User: Which surface of HsaB, the reductase subunit of an actinomycete flavin-dependent monooxygenase, does this 73-residue minibinder cover? Here are the sequences.
Target: MEPVVQVDEISEATFKSVLSRFCSGVTVITALSGDQPIGFSCQSFSSLSLDPPRVCFFPARTSTSWPRIREVGRFCVNILAHDQADVCRALARSGTDKFAGVDWELSGNGSPRLSGALASIDCELDREVDGGDHTIVIARVTALAEHSEQAPLLFYRSSFERLHGH
Starting binder: SRYEGLTPEEILAKARERLERIIRIFFQHVAILEEQSVEKGQSEEELREMIARLTKYYRKRMRHVIEEARAAL

Structure prediction before any mutation:
Amino acid sequence: MEPVVQVDEISEATFKSVLSRFCSGVTVITALSGDQPIGFSCQSFSSLSLDPPRVCFFPARTSTSWPRIREVGRFCVNILAHDQADVCRALARSGTDKFAGVDWELSGNGSPRLSGALASIDCELDREVDGGDHTIVIARVTALAEHSEQAPLLFYRSSFERLHGH
Amino acid sequence: SRYEGLTPEEILAKARERLERIIRIFFQHVAILEEQSVEKGQSEEELREMIARLTKYYRKRMRHVIEEARAAL
């Protein structure tokens, strides 16, 4: 039996270990800042509302990419396919030119849409709410599309996974 | 690798398709910058400088495609 850990005893490692039991898909958030593509990998994505259509995600306050995307105000959420772990790694890195080996096209709102993604969601920033060491980004959906029937890239217990039989 | 298991002919065909896509996107991106320039009242010089930076970036993307294909051949 695993011990219950009370709030005054929660380490960063324990928090992450417990939360990693919740399997998720993986997204990459992308935008064009004038003449430059920018983006970052994000697993903290969720649908939020059907009417009006909204999604959300939770960038860390230490993110260097999110402030640049916030300034643009328009972006694309790219839902990754099972064979896109390398794309996720590329966009999770710090530094410049994260898109060098990544294929993309322009979506309808002018954001990079990553080739091979299962689906894409064109967004406009609605608002950002304090969440502690992360913020809550709420975005209006302006367009969305499915692109592939492939299996998703999954993230579980700090590892990339795939659906059984895929 | 995107080229794993492909013949040289298939690698070259895929690389050509990728280059054609990059060129198409470049012109779409130029059109976006031109439209934004009008809306924002940017000078012709400012727009020209942005397009020059964009050209340099897209040439880098094309070079990467060529190098990746060459390494796979």
């Amino acid at each position: 039996m695993e011990p219950v850990v009370q709030v005054d005893e929660i380490s960063e490692a324990t928090f992450k270990s417990v939360l990693s039991r919740f399997c998720s898909g993986v997204t990459v958030i992308t935008a064009l800042s004038g003449d430059q593509p920018i983006g970052f990998s994000c697993q903290s994505f969720s649908s939020l509302s059907l009417d009006p259509p909204r999604v959300c995600f939770f960038p860390a306050r230490t993110s260097t990419s999110w402030p640049r995307i916030r300034e643009v105000g328009r972006f694309c959420v790219n839902i990754l396919a099972h064979d896109q772990a390398d794309v996720c790694r590329a966009l999770a890195r710090s530094g410049t030119d994260k898109f060098a080996g990544v294929d993309w096209e322009l979506s309808g709102n002018g954001s990079p849409r990553l080739s091979g993604a299962l689906a894409s969601i064109d967004c406009e920033l609605d608002r950002e709410v304090d969440g502690g060491d992360h913020t809550i980004v709420i975005a209006r959906v302006t367009a969305l599309a499915e692109h592939s029937e492939q299996a998703p890239l999954l993230f579980y217990r700090s590892s990339f996974e795939r659906l059984h039989g895929h | 690798s995107r080229y794993e298991g492909l013949t040289p002919e298939e690698i070259l065909a895929k690389a050509r398709e990728r280059l054609e896509r990059i060129i198409r996107i470049f012109f779409q991106h130029v059109a976006i910058l031109e439209e934004q320039s009008v809306e924002k009242g940017q000078s012709e010089e400012e727009l020209r400088e942005m397009i020059a930076r964009l050209t340099k970036y897209y040439r880098k993307r094309m070079r990467h495609v060529i190098e990746e294909a060459r390494a796979a051949l």

Advisor: It covers a patch built from two stretches of the target: Leu32 to Pro37, and Asp97 to Gly110, with Ser115 close by. The patch mixes acidic side chains (Asp35, Asp97, Asp103, Glu105) with greasy ones (Leu32, Trp104, Leu106) and exposed backbone around Gly34 and Gly101. Two binder helices lie across it. In the starting model, the binder's Arg2 and Arg18 pair with Asp103, Arg21 with Glu105 and Arg53 with Asp35, while Ile25 and Arg61 pack against Trp104. All the structures and binding outcomes we discuss are computed, not measured, so whether any of these designs really binds is unknown.

User: Take the first variant, Arg21→Ser/Gln28→His, on helix 1. Does it make the binder–target association less stable?

Advisor: Yes, the association is predicted to become less stable, so the starting design remains the working design. Arg21 packs on the target's Glu105 and forms a salt bridge with it, while Gln28 only grazes Leu106. Neither Ser21 nor His28 is placed reliably in the model. Losing a positive charge opposite Glu105 probably hurts, but the two mutations are not separated here.

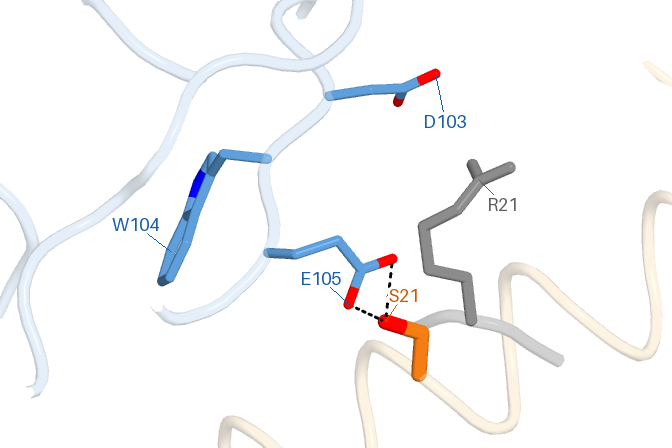
Arg21→Ser on the binder, with the old side chain in gray, the new one in orange and the target's Asp103, Trp104 and Glu105 in blue. Each close-up shows one of several predicted models, with close polar atoms joined by dashes; only those that persist from model to model count as bonds in the text.

User: Determine whether the Arg18→Phe variant, also on helix 1, retains, exceeds or falls short of the working design's binding.

Advisor: It is predicted to exceed it, and Phe18 is carried forward. Arg18 forms a salt bridge with the target's Asp103; Phe18 makes only light contact there. Elsewhere, the binder's Leu33 and Arg53 now pack on Asp35 and Tyr57 hydrogen-bonds to the backbone of Phe99, though Arg2 loses its hydrogen bond to the backbone of Gly101. The charge at 18 may be partly redundant, since Arg2 also pairs with Asp103 in the starting model.

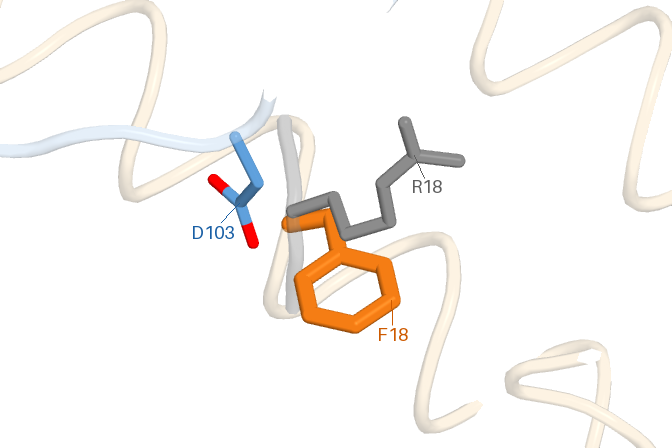
Arg18→Phe beside the target's Asp103.

User: Which direction does binding move with Tyr57→Arg/His64→Arg, both on helix 2?

Advisor: Downward, according to the prediction, so the working design stays as it is. Tyr57 packs on the target's Pro37 and Phe99; Arg57 turns to Asp35 instead, with a salt bridge and a backbone hydrogen bond, and packs on Gln36 and Pro37. His64 packs on Gly101, whereas Arg64 packs on Ala100 and hydrogen-bonds to its backbone. The new polar contacts may not repay the lost aromatic contact with Phe99, but the pair was tested only together.

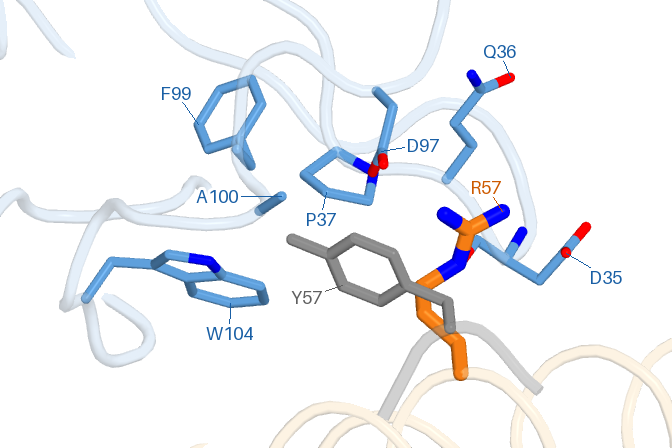
Tyr57→Arg with the target's Asp35, Gln36, Pro37, Asp97, Phe99, Ala100 and Trp104.

User: Does Met50→Val, on helix 2, make the association less stable?

Advisor: Yes, it is predicted to be less stable, and Met50 is kept. Met50 packs on the target's Gly34; the shorter Val50 packs on Asp35 instead. The binder's Gln28 also loses its contact with Leu106. A likely reason is that valine is too short to cover Gly34 as methionine does.

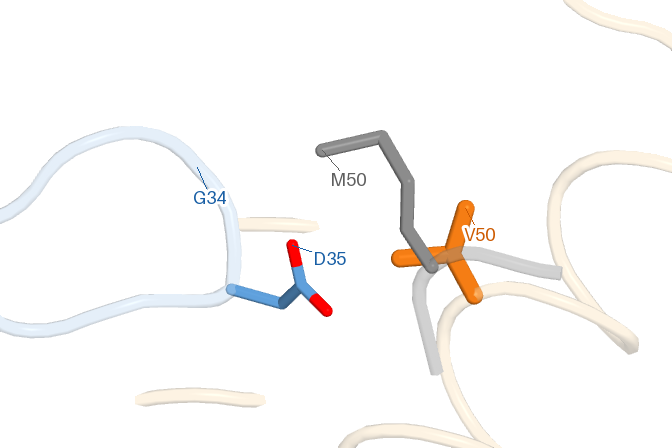
Met50→Val near the target's Gly34 and Asp35.

User: Determine whether the Tyr58→Ser variant, on helix 2, retains, exceeds or falls short of the working design's binding.

Advisor: It is expected to fall far short, so Tyr58 stays. Tyr58 packs on the target's Trp104, and Ser58 has no reliable position in the model. Serine has no aromatic ring to set against Trp104, which plausibly accounts for much of the loss.

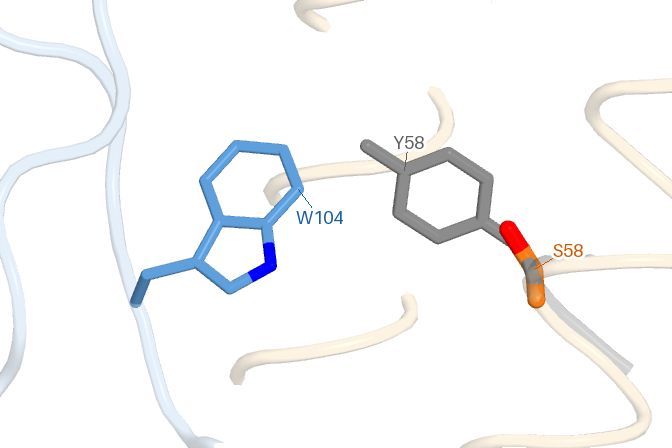
Tyr58→Ser facing the target's Trp104.

User: Which direction does binding move with Ile25→Thr, in the middle of helix 1?

Advisor: Upward, by prediction, and Thr25 joins the working design. Both side chains pack on the same three target residues, Trp104, Glu105 and Leu106. Around them, Arg2 regains its hydrogen bond to the backbone of Gly101, while Gln28 loses Leu106 and Tyr57 loses Phe99. The contacts do not settle the reason; threonine's hydroxyl may simply suit a site that is part greasy, part acidic.

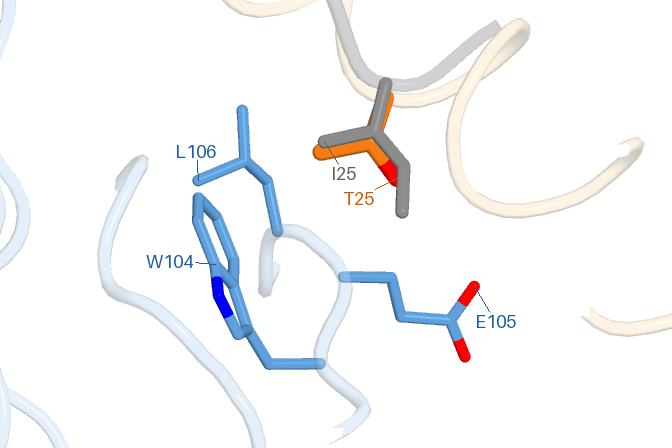
Ile25→Thr against the target's Trp104, Glu105 and Leu106.

User: Does Leu54→Lys/Lys60→Tyr, on helix 2, make the association less stable?

Advisor: Yes, much less stable in the prediction, and neither mutation is kept. Lys54 still packs on the target's Asp35 and adds a hydrogen bond to its backbone. Lys60, however, has a salt bridge with Asp97, and Tyr60 packs on Ala100 instead. Contacts from Thr25 to Leu106, His29 to the backbone of Gly34 and Met50 to Gly34 also go. Losing the charge opposite Asp97 is a plausible cost, though the test cannot divide the blame.

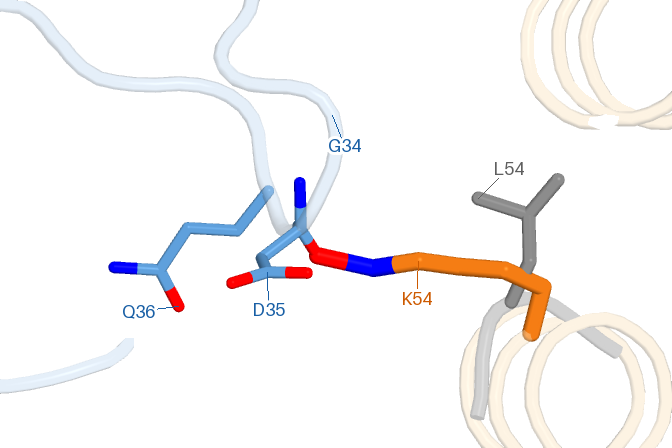
Leu54→Lys with the target's Gly34, Asp35 and Gln36.

User: Determine whether the Arg61→Asn variant, on helix 2, retains, exceeds or falls short of the working design's binding.

Advisor: It is predicted to fall short, and Arg61 remains. Arg61 packs on the target's Trp104 and hydrogen-bonds to its backbone. Asn61 does neither, and only brushes Ala100. The shorter, uncharged side chain probably cannot replace that double contact.

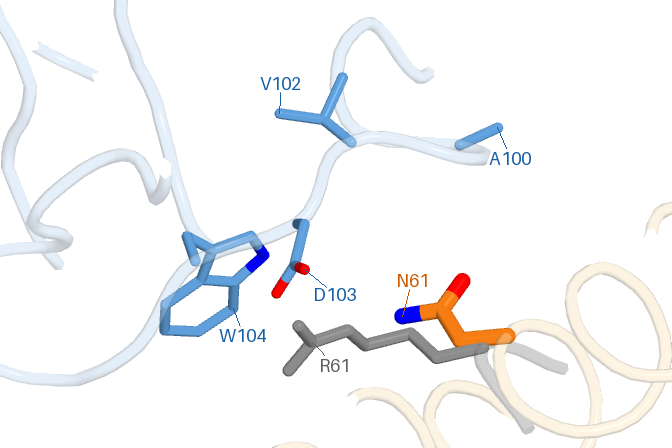
Arg61→Asn with the target's Ala100, Val102, Asp103 and Trp104.

User: Which direction does binding move with Arg61→Ala at the same position?

Advisor: Sharply downward in the prediction, so Arg61 is retained. Ala61 keeps no lasting contact with the target, giving up both the packing on Trp104 and the hydrogen bond to its backbone. Thr25 also loses Leu106. Alanine is presumably too small and has no polar group to offer.

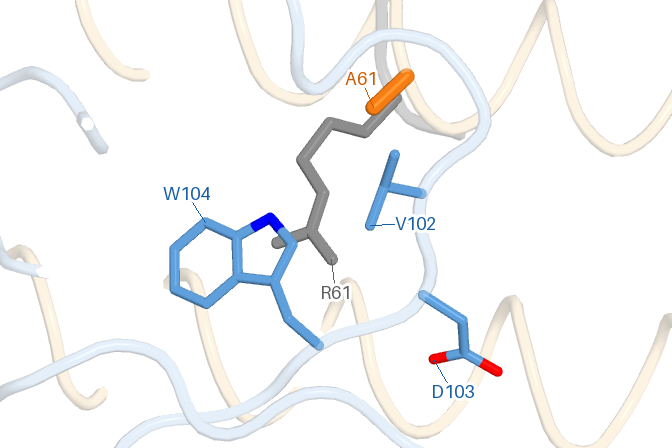
Arg61→Ala with the target's Val102, Asp103 and Trp104.

User: Does Arg61→Glu make the association less stable?

Advisor: Yes, it is computed to be far less stable, and the working design is unchanged. Glu61 has no dependable placement, and both of Arg61's interactions with Trp104 vanish. A negative charge is also likely to be unwelcome near the target's Asp97 and Asp103.

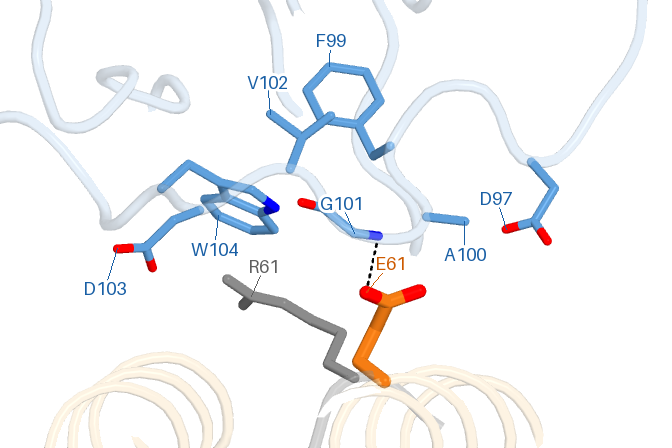
Arg61→Glu with the target's Asp97, Phe99, Ala100, Gly101, Val102, Asp103 and Trp104.

User: Determine whether the Arg61→Gln variant retains, exceeds or falls short of the working design's binding.

Advisor: It is predicted to fall far short, so it is set aside. Gln61 gives up Trp104 for a hydrogen bond to the target's Asp97. Arg2 gains packing on Gly101, but Leu33 loses Asp35 and Met50 loses Gly34. One polar contact with Asp97 apparently does not make up for leaving Trp104.

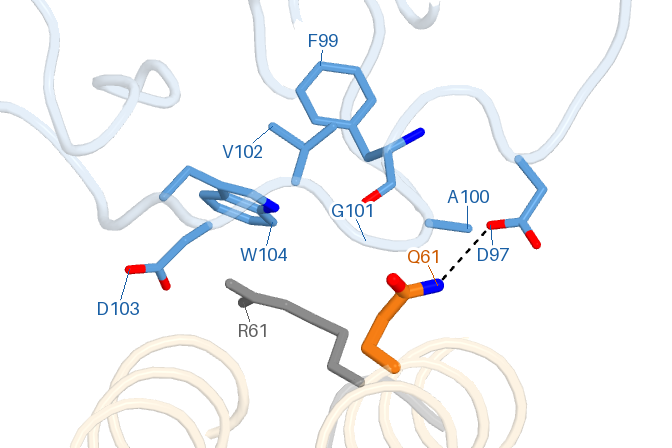
Arg61→Gln with the target's Asp97, Phe99, Ala100, Gly101, Val102, Asp103 and Trp104.

User: Which direction does binding move with Arg2→Lys/His64→Tyr, one in the N-terminal loop and the other on helix 2?

Advisor: Upward, the model predicts, and both mutations are carried forward. Arg2 hydrogen-bonds to the backbone of the target's Gly101, which Lys2 only lightly touches. His64 packs on Gly101, and the larger Tyr64 covers Ala100 as well. That broader aromatic contact may be the source of the gain, but the two changes arrive together and cannot be credited separately.

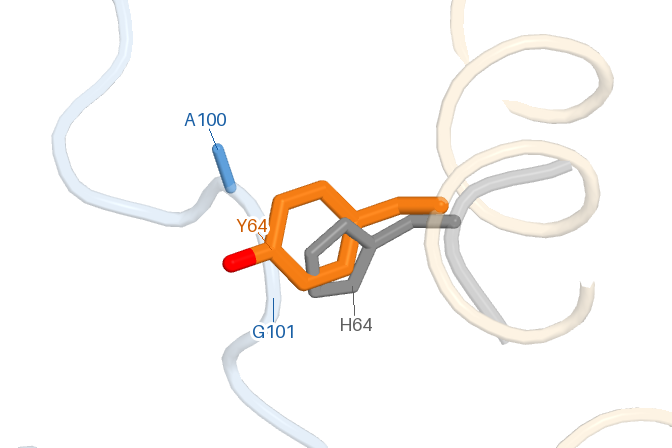
His64→Tyr over the target's Ala100 and Gly101.

User: Does Arg61→Gln make the association less stable now that Lys2 and Tyr64 are in place?

Advisor: Yes, again far less stable by prediction, and Arg61 stays. This time Gln61 makes only faint contact with the target's Asp97, Phe99, Ala100 and Gly101. Phe18 gains Val102, but Thr25 loses Glu105 and Leu33 loses Asp35. As before, the glutamine does not recover either interaction with Trp104, the likeliest reason for the drop.

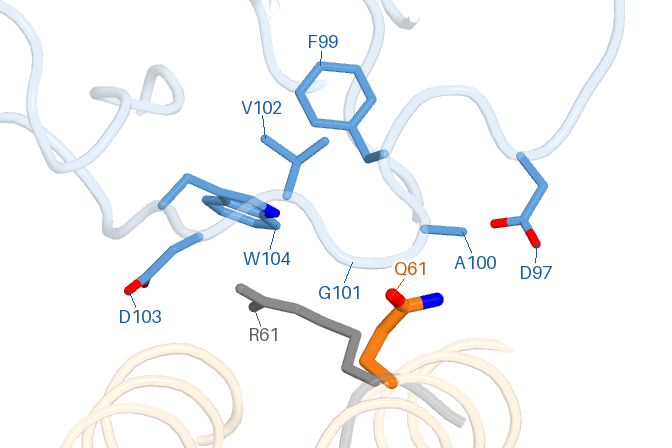
Arg61→Gln in the updated design, with the target's Asp97, Phe99, Ala100, Gly101, Val102, Asp103 and Trp104.

User: Determine whether the Leu33→Glu variant, on helix 1, retains, exceeds or falls short of the working design's binding.

Advisor: It is predicted to retain it, with about the same binding, so Leu33 is left in place. Leu33 packs on the target's Gly34 and Asp35; Glu33 keeps only Gly34, and Tyr58 loses Trp104. Those losses, plus an acid placed near Asp35, would suggest a penalty, and the contacts do not explain why none appears.

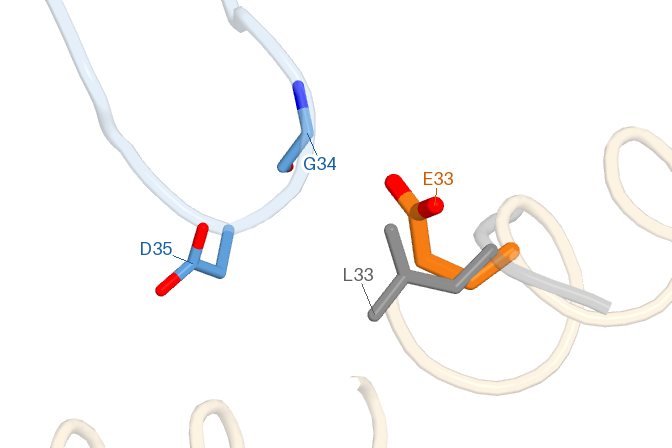
Leu33→Glu near the target's Gly34 and Asp35.

User: Which direction does binding move with Thr25→Ser on helix 1?

Advisor: Steeply downward in the prediction, and Thr25 is kept. Thr25 packs on the target's Trp104, Glu105 and Leu106, while Ser25 reaches only Glu105. Arg21 also loses Asp103, and Tyr58 loses Trp104. Serine keeps the hydroxyl but lacks threonine's methyl group, so that small greasy contact probably matters.

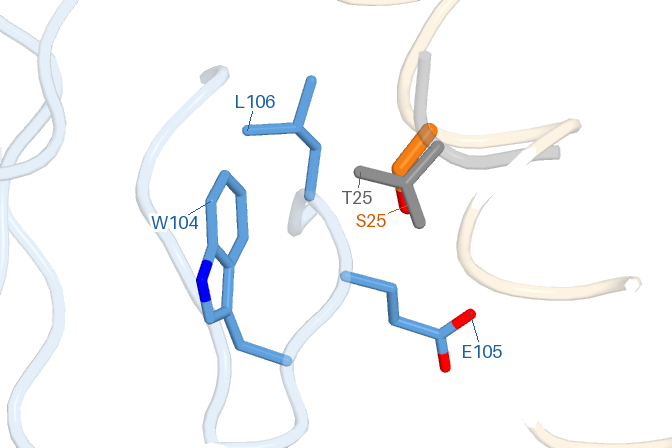
Thr25→Ser against the target's Trp104, Glu105 and Leu106.

User: Does Leu54→Phe, on helix 2, make the association less stable?

Advisor: Yes, far less stable by prediction, so Leu54 remains. Both side chains pack on the target's Asp35. Phe18 gains Val102, while Met50 loses Gly34. The bulkier ring may crowd its surroundings, but the contacts alone do not account for so large a drop.

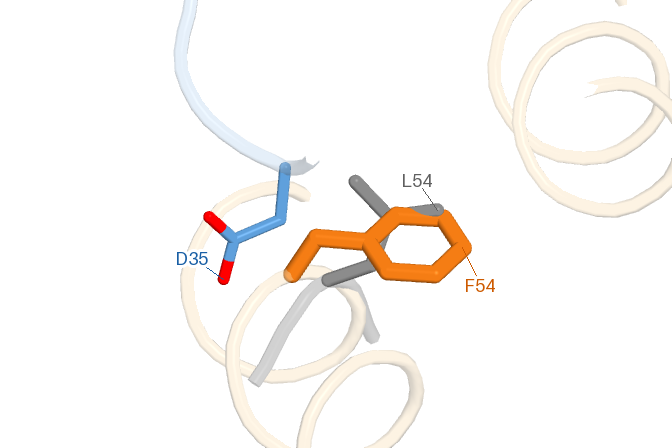
Leu54→Phe beside the target's Asp35.

User: Determine whether the Lys2→His/Arg53→Asn variant, in the loop and on helix 2, retains, exceeds or falls short of the working design's binding.

Advisor: It is predicted to fall short, and neither mutation is adopted. Lys2 lightly touches the target's Gly101; His2 does the same and also grazes Asp103. Arg53 has a salt bridge with Asp35, which Asn53 reduces to a glancing contact. Met50 loses Gly34 too. The missing charge opposite Asp35 is a reasonable suspect, though the paired test leaves it unproven.

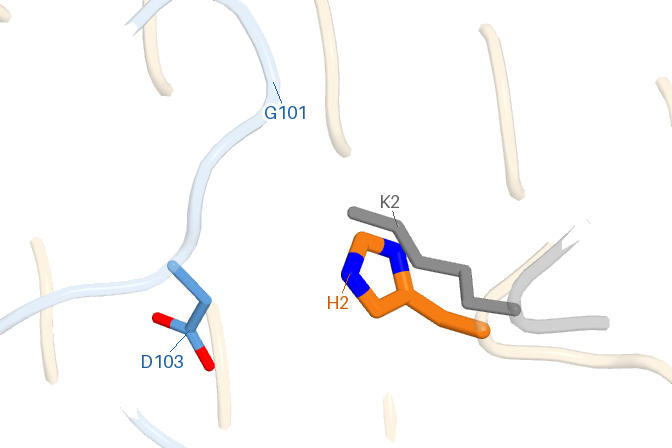
Lys2→His near the target's Gly101 and Asp103.

User: Which direction does binding move with Phe18→Trp on helix 1?

Advisor: Upward, by prediction, and Trp18 enters the working design. Phe18 packs on the target's Asp103. Trp18 packs on both Gly101 and Asp103 and adds a hydrogen bond to Asp103, although Arg21 loses its packing on Asp103 and Tyr64 loses Ala100. Tryptophan offers a larger aromatic surface plus a polar group, which suits a glycine next to an acid.

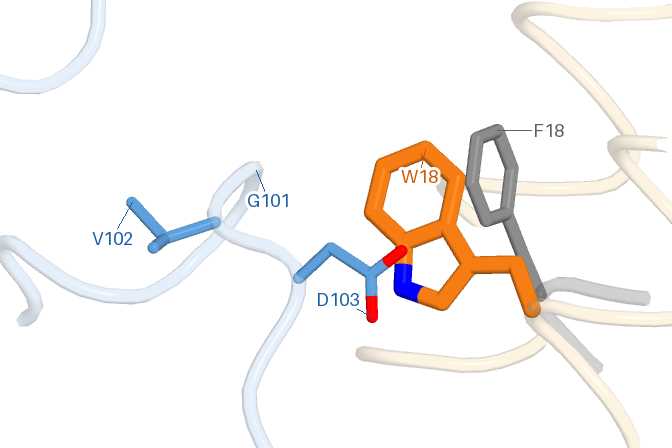
Phe18→Trp with the target's Gly101, Val102 and Asp103.

User: Does His29→Tyr, on helix 1, make the association less stable?

Advisor: Yes, it is predicted to be less stable, and His29 stays. His29 packs on the target's Leu32 and Asp35 and hydrogen-bonds to the backbone of Gly34. Tyr29 keeps these and adds packing on Gly34 and Trp104, with further hydrogen bonds to the backbone of Asp35 and Gln36. But Thr25 loses Trp104 and Leu106, and Leu54 loses Asp35. The larger side chain may gain its contacts at its neighbors' expense.

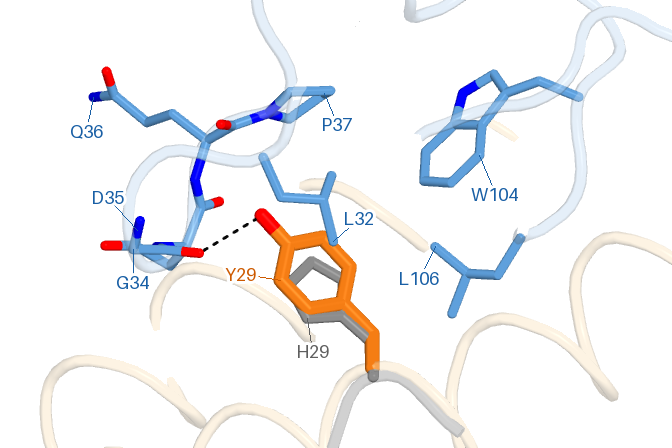
His29→Tyr with the target's Leu32, Gly34, Asp35, Gln36, Pro37, Trp104 and Leu106.

User: Which design is best overall, and what does this target want from a binder?

Advisor: The best is the design with Lys2, Trp18, Thr25 and Tyr64, predicted to bind far better than the start.
Final binder: SKYEGLTPEEILAKAREWLERIIRTFFQHVAILEEQSVEKGQSEEELREMIARLTKYYRKRMRYVIEEARAAL

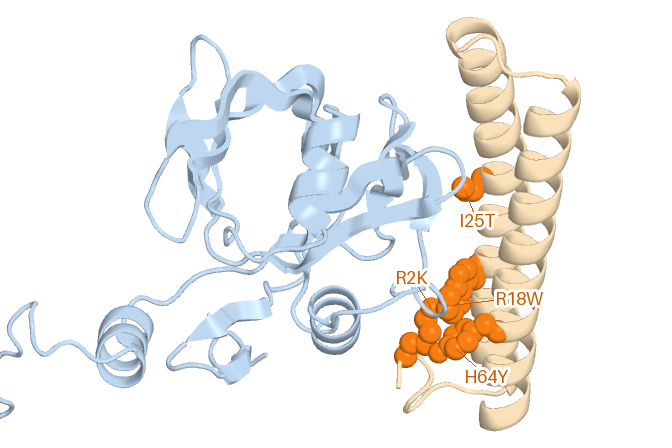
The whole final complex, with the target in pale blue, the binder in pale orange and the side chains that differ from the start as orange spheres.

Advisor: The predictions favor a binder that grips the target's Trp104 firmly. Position 61 wants arginine: Asn, Ala, Glu and Gln all lose its packing and backbone hydrogen bond there, and all are predicted worse. Position 58 favors tyrosine over serine, and 25 favors threonine over both isoleucine and serine, a small side chain that still carries a methyl group.

Near Asp103 and Gly101, position 18 does best with a broad aromatic, tryptophan ahead of phenylalanine and phenylalanine ahead of arginine. Tyr64 probably helps beside it, but it was tested only together with Lys2. Around Gly34 and Asp35, the predictions favor Met50 over valine, Leu54 over phenylalanine and His29 over tyrosine, while position 33 tolerates either leucine or glutamate.

Positive charges facing the target's acids look worth keeping: Arg21 by Glu105, Arg53 by Asp35 and Lys60 by Asp97. That advice is more tentative, because each was changed only alongside another residue. Charge is not a universal answer either, as position 18 shows. What to avoid is trimming the side chains that meet Trp104, or adding bulk at 29 or 54 just to collect contacts.